Engineer: The target is a SnoaL-like domain-containing protein from Burkholderiales: MLSGRIIEQYFQALQTRDGSLAASLFAEEGAIDDFRGRHHAGRGAIAAFIGQVPTLELEFPCAHVAQANRITVYGNILYPGQPPILVRWVFTAENGLIGHLCNSRIELIPESIRNRKS

The starting minibinder is: SLHELLDNTLKDKTLSEEKKDLRVKQMVSILLQELKESKEPEKMLKEFLSVLVKSSNPRLAALHFDQMLDSKAFEQYRPIIEEYYKKFEAAAAQ

In silico complex, binder last:
């Protein structure tokens, strides 16, 4: 079971682009699959990926769901000058650390015809 | 939990009209994703819908119902959604 502290530290590392902190939260053979479909295997690749992310902010208006050895988080990534991106993070535990993180972009349901009055 | 997040959103008086529309789309999209992953999707859906029916913010709750009823993605759940929508309409009429 992953602790909530590890999840919080991951998002801190992401927002501050702290690749070393992020990598330390993963198992030695851990990996990230990012929402652009790229695979970052091992702490070295994870540190490089997180250290080079664009400037971003995170907004968590959404719940997270925990099951056995995985935690799912929904939130918004805010890049300057762009609309919010709704993202799903799935963290899978390995010996108390993150064994795998899978990011996916959640496509928003299209605007309702009833709500398109103007 | 998802229904707790929804309840907090429905009680949040600081949301601008623009943010309300976006938040509704986000919440319904998250619900759809969670239903796909759930072992008990009808139970999860009913919990979500119950929060909408009981909401002290019926205008925002109605936007969630409208989004779901107008979406083909929720077609398999339409009978359940319509059942709760009737309860919602009855409660809002009082």
């Amino acid at each position: 079971m992953l602790s909530g502290r590890i999840i919080e530290q991951y998002f801190q590392a992401l927002q501050t682009r702290d690749g070393s902190l992020a990598a330390s939260l993963f198992a030695e053979e851990g990996a990230i699959d990012d929402f652009r479909g790229r695979h970052h295997a091992g702490r070295g690749a994870i540190a490089a990926f997180i250290g080079q992310v664009p400037t971003l902010e995170l907004e968590f208006p959404c719940a997270h769901v925990a099951q056995a050895n995985r935690i799912t988080v929904y939130g918004n990534i805010l890049y300057p000058g762009q609309p919010p991106i709704l993202v799903r993070w799935v963290f899978t535990a390995e010996n108390g650390l993150i064994g795998h993180l899978c990011n996916s972009r959640i496509e928003l349901i299209p605007e309702s015809i009833r709500n398109r009055k103007s | 939990s998802l229904h707790e997040l929804l309840d907090n959103t429905l009680k949040d008086k600081t949301l601008s009209e623009e943010k309300k529309d976006l938040r509704v789309k986000q919440m319904v999209s998250i619900l759809l994703q969670e239903l796909k992953e759930s072992k008990e999707p009808e139970k999860m859906l009913k919990e979500f819908l119950s929060v909408l029916v009981k909401s002290s913010n019926p205008r925002l709750a109605a936007l969630h119902f409208d989004q779901m009823l107008d979406s083909k993605a929720f077609e398999q759940y339409r009978p359940i959604i319509e059942e709760y929508y009737k309860k919602f309409e009855a409660a809002a009429a009082q």

Analyst: None of these binders has been made or assayed; all structures and outcomes are predictions.

Engineer: The first trial makes Q26S and S29Y. Binder Gln26 hydrogen-bonds to target Asn76, while Ser29 touches target Leu108 and bonds to the Ile109 backbone. What happens?

Analyst: Predicted affinity is about unchanged, so the start remains the running best. The binder shifts, with Ser26 keeping the bond and touching target Phe60, and Tyr29 meeting target Leu86, Glu107 and Ile109. The shift may make room for the ring.

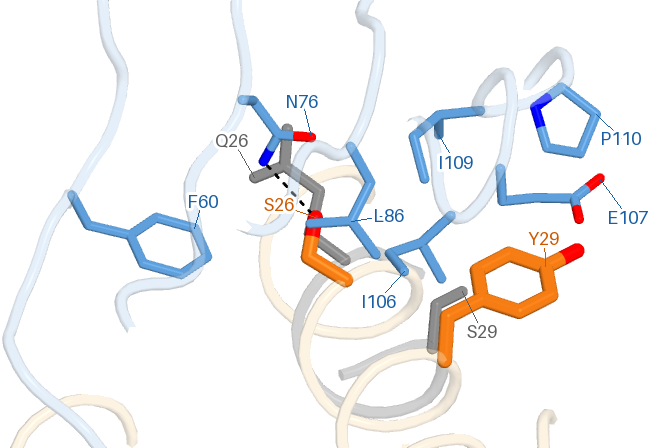
Q26S and S29Y near target Asn76 and Ile109, with old side chains gray, new ones orange and target residues blue. Dashes in these pictures mark polar contacts in a single prediction; the description keeps to bonds found in a majority of the models.

Engineer: What about Q26L and D70F, replacing hydrogen-bond partners of target Asn76 and Ser112?

Analyst: Predicted affinity decreases sharply. Leu26 lies against target Leu86 and Leu108, and Phe70 against target Arg116, which probably cannot compensate for the lost hydrogen bonds.

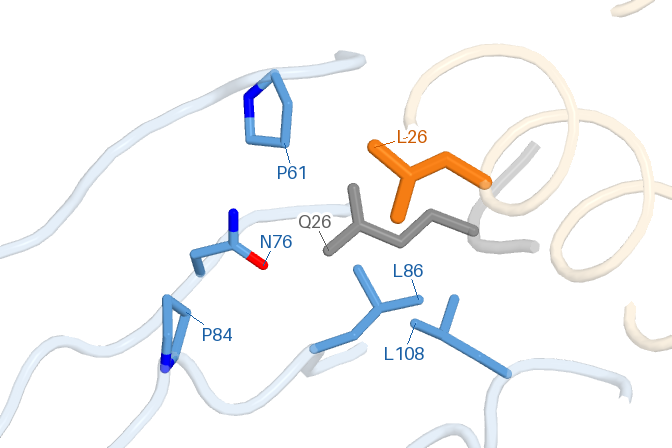
Q26L near target Asn76, Leu86 and Leu108.

Engineer: Next are I30D and D66S. Ile30 rests on target Cys62, Tyr74 and Leu86, and Asp66 forms a salt bridge with target Arg114.

Analyst: The design ranks far lower and cannot be placed reliably. Putting charge on a hydrophobic patch and removing a salt bridge could both contribute.

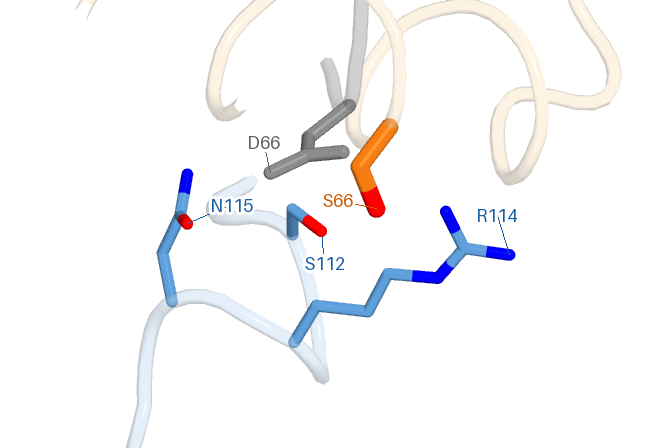
D66S overlaid on the earlier pose, near target Arg114.

Engineer: And V28Y with Q67N? Both old residues touch target Ile109, and Gln67 bonds to the target's Pro110 backbone.

Analyst: It ranks about the same and is not kept. In a shifted pose, both new residues touch target Ile113, and Asn67 bonds to the target's Arg114 backbone, apparently an even trade.

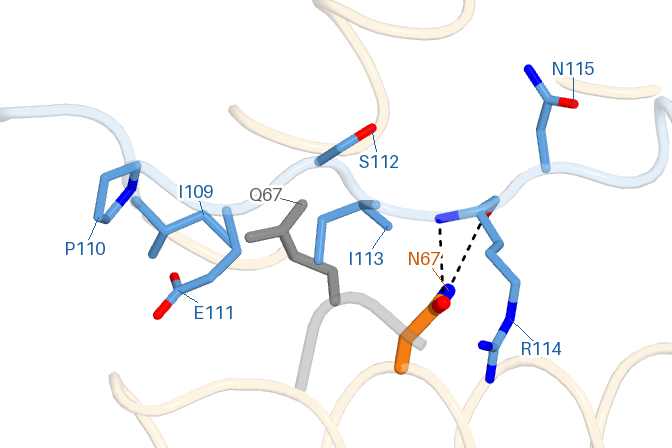
Q67N near target Pro110, Ile113 and Arg114.

Engineer: How about E34L and E37K? Glu34 hydrogen-bonds to target Tyr74, and Glu37 touches target Arg88.

Analyst: The modelled interface deteriorates greatly. Leu34 only grazes target Val65 and Tyr74, while Lys37 puts positive charge beside target Arg88. The lost bond and the repulsion are both plausible causes.

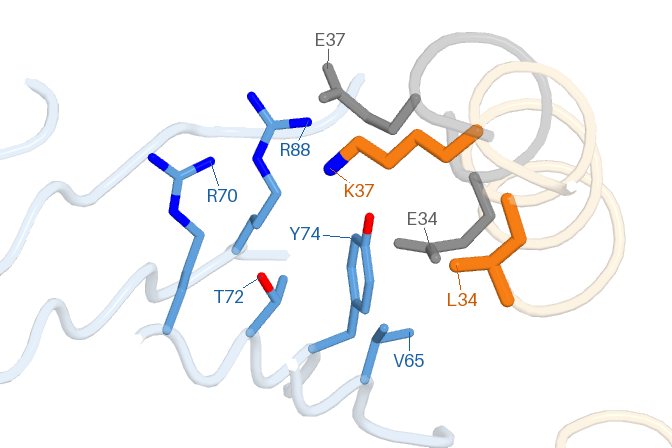
E34L and E37K near target Val65, Tyr74 and Arg88.

Engineer: What happens with Q26V and I30F? Gln26 bonds to target Asn76, and Ile30 lies against target Cys62, Tyr74 and Leu86.

Analyst: Predicted affinity is far lower. Val26 trades the hydrogen bond for contact with target Leu86, while Phe30 keeps isoleucine's partners and adds target Gly75 and Ile106. The missing bond or an oversized ring may outweigh the added packing.

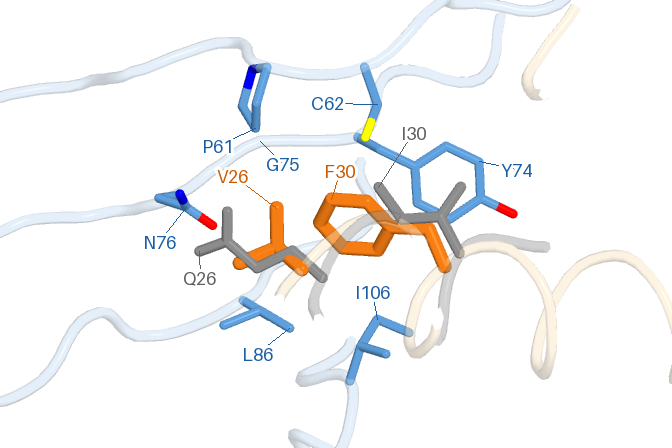
Q26V and I30F near target Cys62, Tyr74, Asn76 and Leu86.

Engineer: S29A alone replaces the serine that touches target Leu108 and bonds to the Ile109 backbone. The result?

Analyst: Predicted affinity increases, making this the running best. Ala29 loses the bond but stays on target Leu108, and binder Glu37 gains a salt bridge with target Arg70. Alanine favors helices and may better suit these nonpolar surroundings.

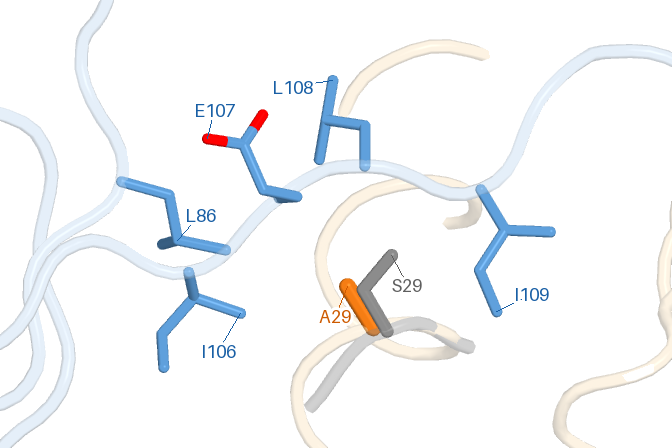
S29A near target Leu108 and Ile109.

Engineer: Then come L5S and L63K. Leu5 contacts target Pro61 and Cys62, while binder Leu63 brushes target Asn115.

Analyst: This ranks higher, and both substitutions are kept. Ser5 touches only target Cys62, Lys63 has no stable partner, and binder Lys25 reaches target Leu108. These contacts do not clearly explain the gain.

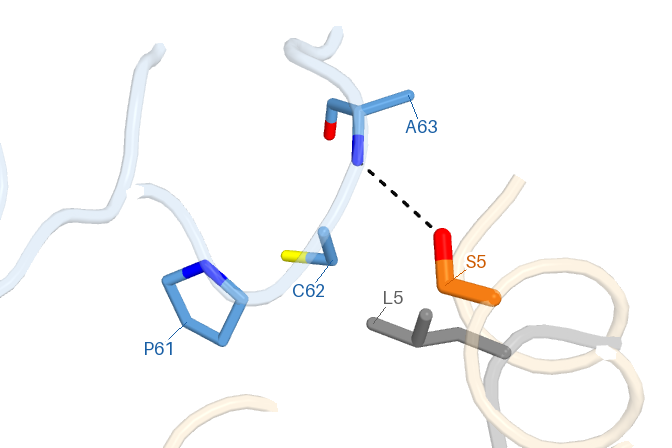
L5S near target Pro61 and Cys62.

Engineer: What does M27Y do, where methionine hardly reaches target Pro61?

Analyst: Predicted affinity holds steady, so methionine stays. Tyr27 lies against that proline and bonds to its backbone, perhaps offset by binder Lys25 and Gln26 leaving target Leu108.

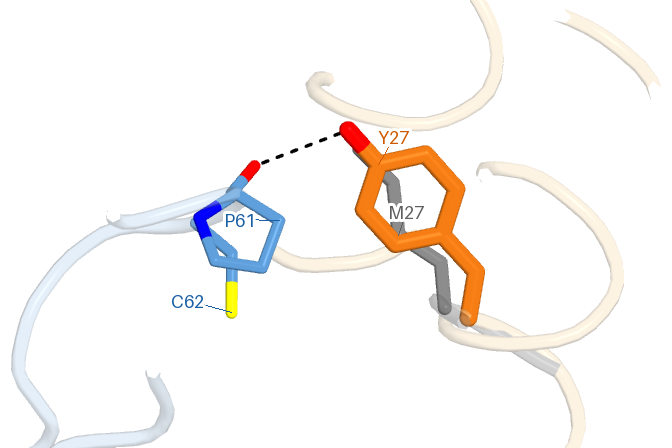
M27Y near target Pro61 and Cys62.

Engineer: And M27L with K63H, replacing that methionine and the unpartnered lysine?

Analyst: The modelled interface improves, giving a new running best. Leu27 settles on target Pro61, His63 hydrogen-bonds to target Glu111, and binder Gln67 gains a bond to the target's Ser112 backbone. Either substitution could be responsible.

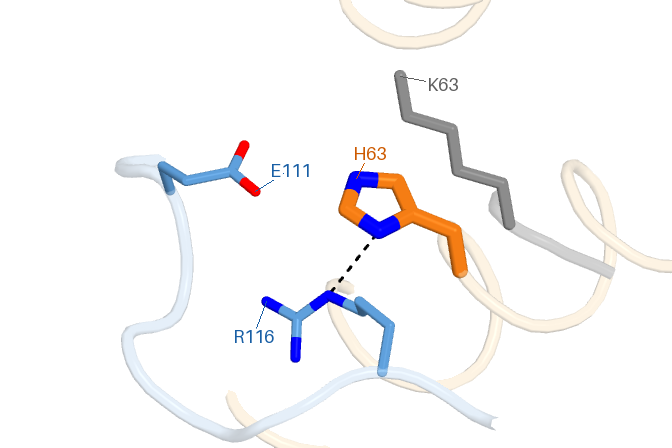
K63H near target Glu111 and Arg116.

Engineer: Next are S5I and Q33H. Ser5 touches target Cys62, and Gln33 spans target Tyr74, Arg88 and Ile106.

Analyst: Predicted affinity is much lower. Ile5 retains its contact, but His33 keeps only target Ile106. A rigid ring may not match glutamine's reach, though Ile5 could share the blame.

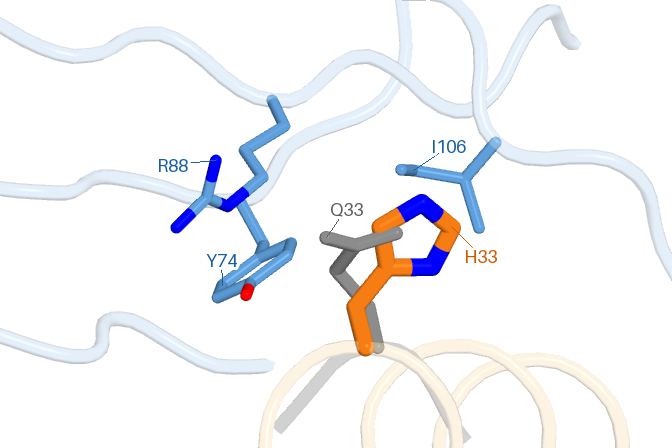
Q33H near target Tyr74, Arg88 and Ile106.

Engineer: What of I30V and L32W? Ile30 sits on target Cys62, Tyr74 and Leu86, and Leu32 on target Ile109.

Analyst: The pair ranks lower. Val30 reaches only target Tyr74, and Trp32 skims target Ile109, suggesting looser hydrophobic packing at both sites.

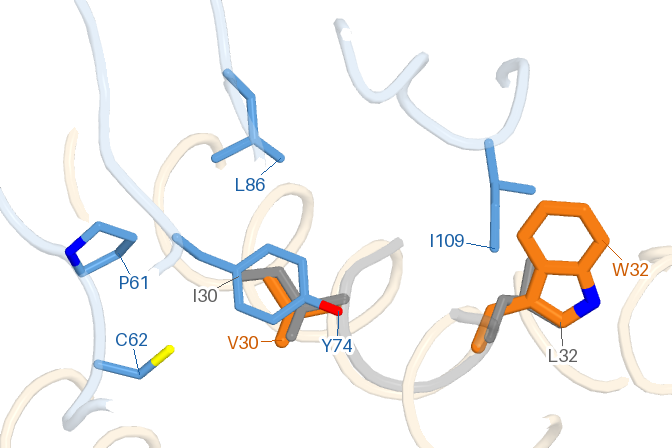
I30V and L32W near target Tyr74, Leu86 and Ile109.

Engineer: And L32I alone, at that same contact with target Ile109?

Analyst: The ranking barely moves, and leucine stays. Ile32 makes only a glancing contact there, so this interaction may contribute little.

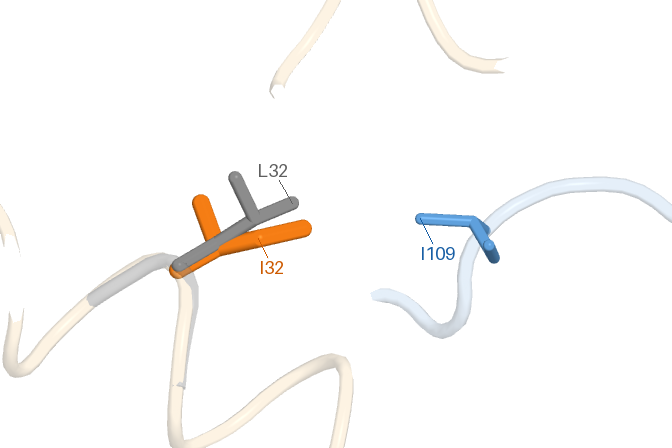
L32I near target Ile109.

Engineer: How does A29I fare, where alanine meets target Leu108?

Analyst: Predicted affinity decreases steeply. Ile29 keeps that contact, but the binder shifts, separating its Ile30 from target Leu86 and breaking its Lys25 salt bridge with target Glu111. The branched side chain probably displaces the helix.

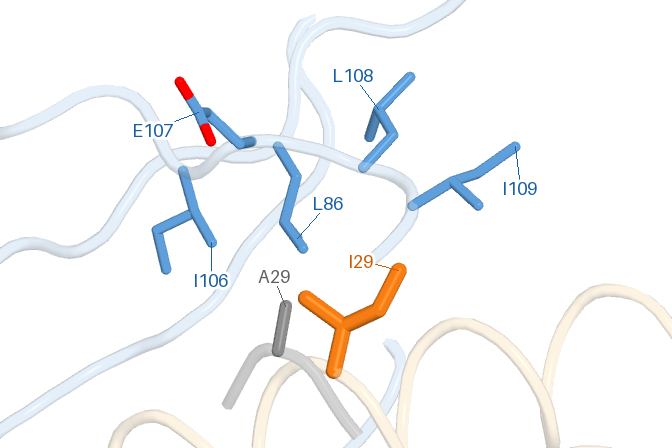
A29I near target Leu86 and Leu108.

Engineer: What about A29L with F74L? Ala29 touches target Leu108, and the binder's loop residue Phe74 touches target Ile109.

Analyst: This ranks far lower. Leu29 contacts target Leu86, Ile106 and Leu108, but Leu74 has no lasting partner, and the Lys25 salt bridge breaks again. Crowding at 29 or losing the ring could explain it.

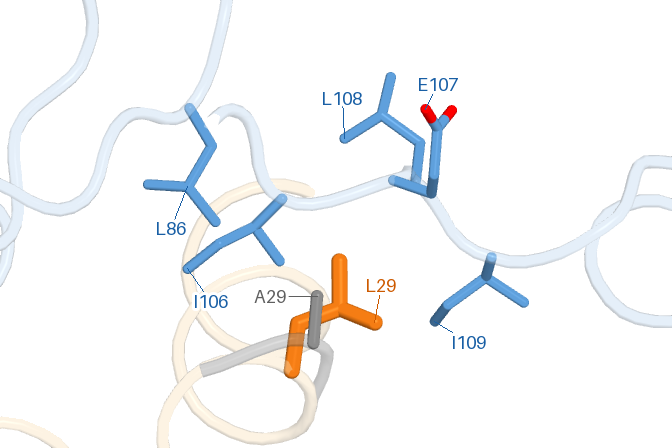
A29L near target Leu86, Ile106 and Leu108.

Engineer: Now I30W and Q67D. Ile30 covers target Cys62, Tyr74 and Leu86, and Gln67 bonds to target Glu111 and Ser112.

Analyst: The modelled interface deteriorates severely. Trp30 adds target Pro61, Gly75, Asn76 and Ile106, yet may be too bulky. Asp67 bonds to target Ser112 and Asn115, but nearby target Glu111 may repel it.

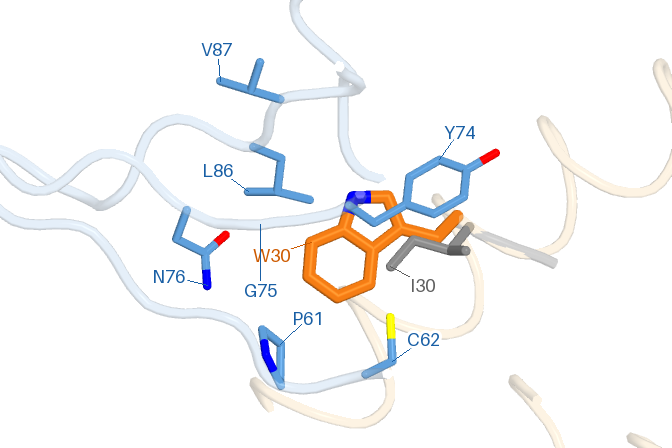
I30W near target Cys62, Tyr74, Asn76 and Leu86.

Engineer: And L27W with I30V, replacing the leucine on target Pro61 and that same isoleucine?

Analyst: Predicted affinity is lower. Trp27 covers target Pro61, Cys62 and Ala63, seemingly displacing binder Leu2 and Ser5. Val30 again touches only target Tyr74, probably underfilling its site.

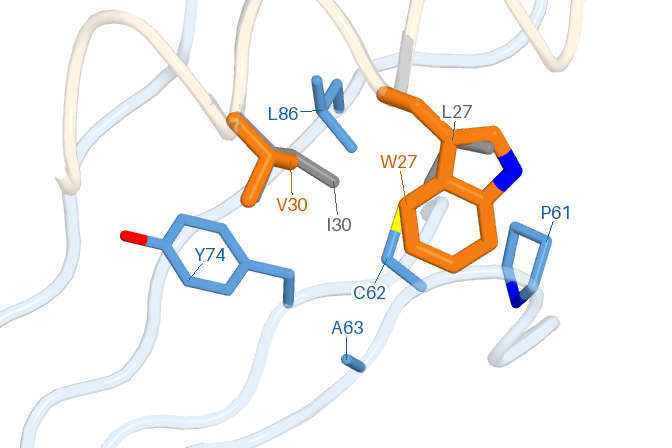
L27W and I30V near target Pro61, Cys62 and Tyr74.

Engineer: Next are L22K and D70E. Leu22 grazes target Pro84 and Leu108, while Asp70 bonds to target Ser112 and pairs with target Arg114.

Analyst: Predicted affinity decreases. Lys22 finds no consistent partner, and Glu70 only brushes target Ser112 and Ile113. Glutamate preserves the charge but may be too long for aspartate's bonds.

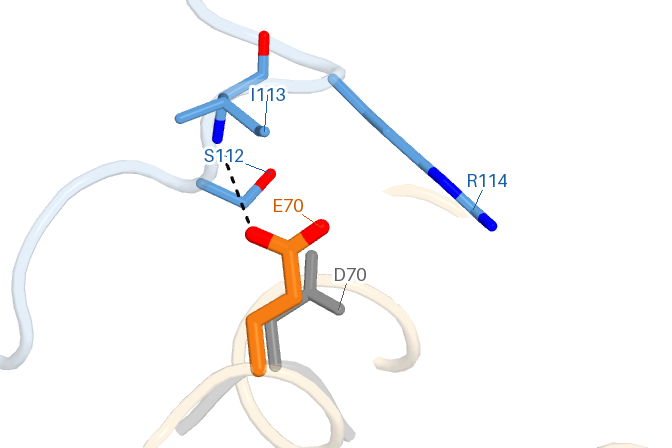
D70E near target Ser112, Ile113 and Arg114.

Engineer: What does Q67I do, where glutamine bonds to target Glu111 and Ser112?

Analyst: It ranks about level and is not kept. Ile67 lies against target Ile109 and Glu111, so packing may make up for the lost hydrogen bonds.

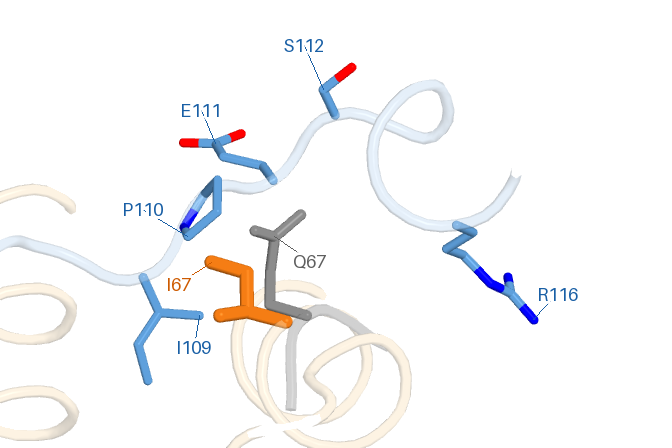
Q67I near target Ile109, Glu111 and Ser112.

Engineer: Which design is best overall?

Analyst: The one carrying L5S, M27L, S29A and L63H, whose predicted affinity is far higher than the start's: SLHESLDNTLKDKTLSEEKKDLRVKQLVAILLQELKESKEPEKMLKEFLSVLVKSSNPRLAAHHFDQMLDSKAFEQYRPIIEEYYKKFEAAAAQ

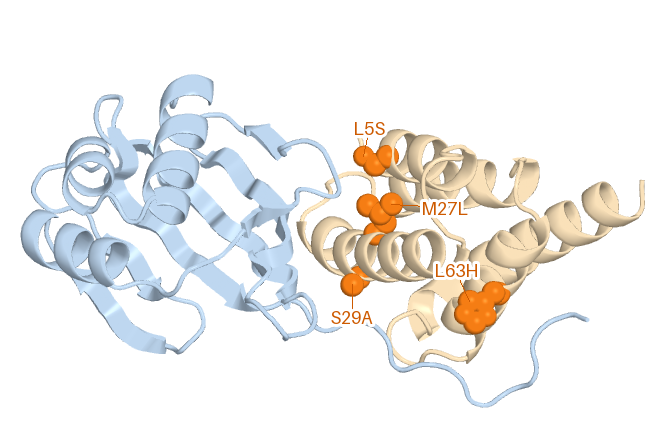
The final complex, with the target pale blue, the binder pale orange and changed side chains as orange spheres.

Engineer: What does this target want from a binder?

Analyst: The predictions favor a second helix that fits closely against the target's strands and neighboring loops. Binder position 30 prefers isoleucine, against target Cys62, Tyr74 and Leu86. Smaller, aromatic and charged replacements all rank lower, though always alongside another substitution. Position 29 prefers alanine, against target Leu108. Designs with isoleucine or leucine there fare much worse, while tyrosine is tolerated with Q26S in a shifted pose.

Around that core, the predictions favor polar partners: Gln26 for target Asn76, Gln33 and Glu34 for target Tyr74, and Glu37 for target Arg70 and Arg88. On the fourth helix, they favor Asp70 for target Ser112 and Arg114, and possibly His63 for target Glu111. These preferences come from paired substitutions, so each is uncertain. Binder positions 27, 32 and 67 allow some variety.

The predictions argue against charge on the hydrophobic patch, positive charge near the target's Arg88, and bulk added merely to gain contacts.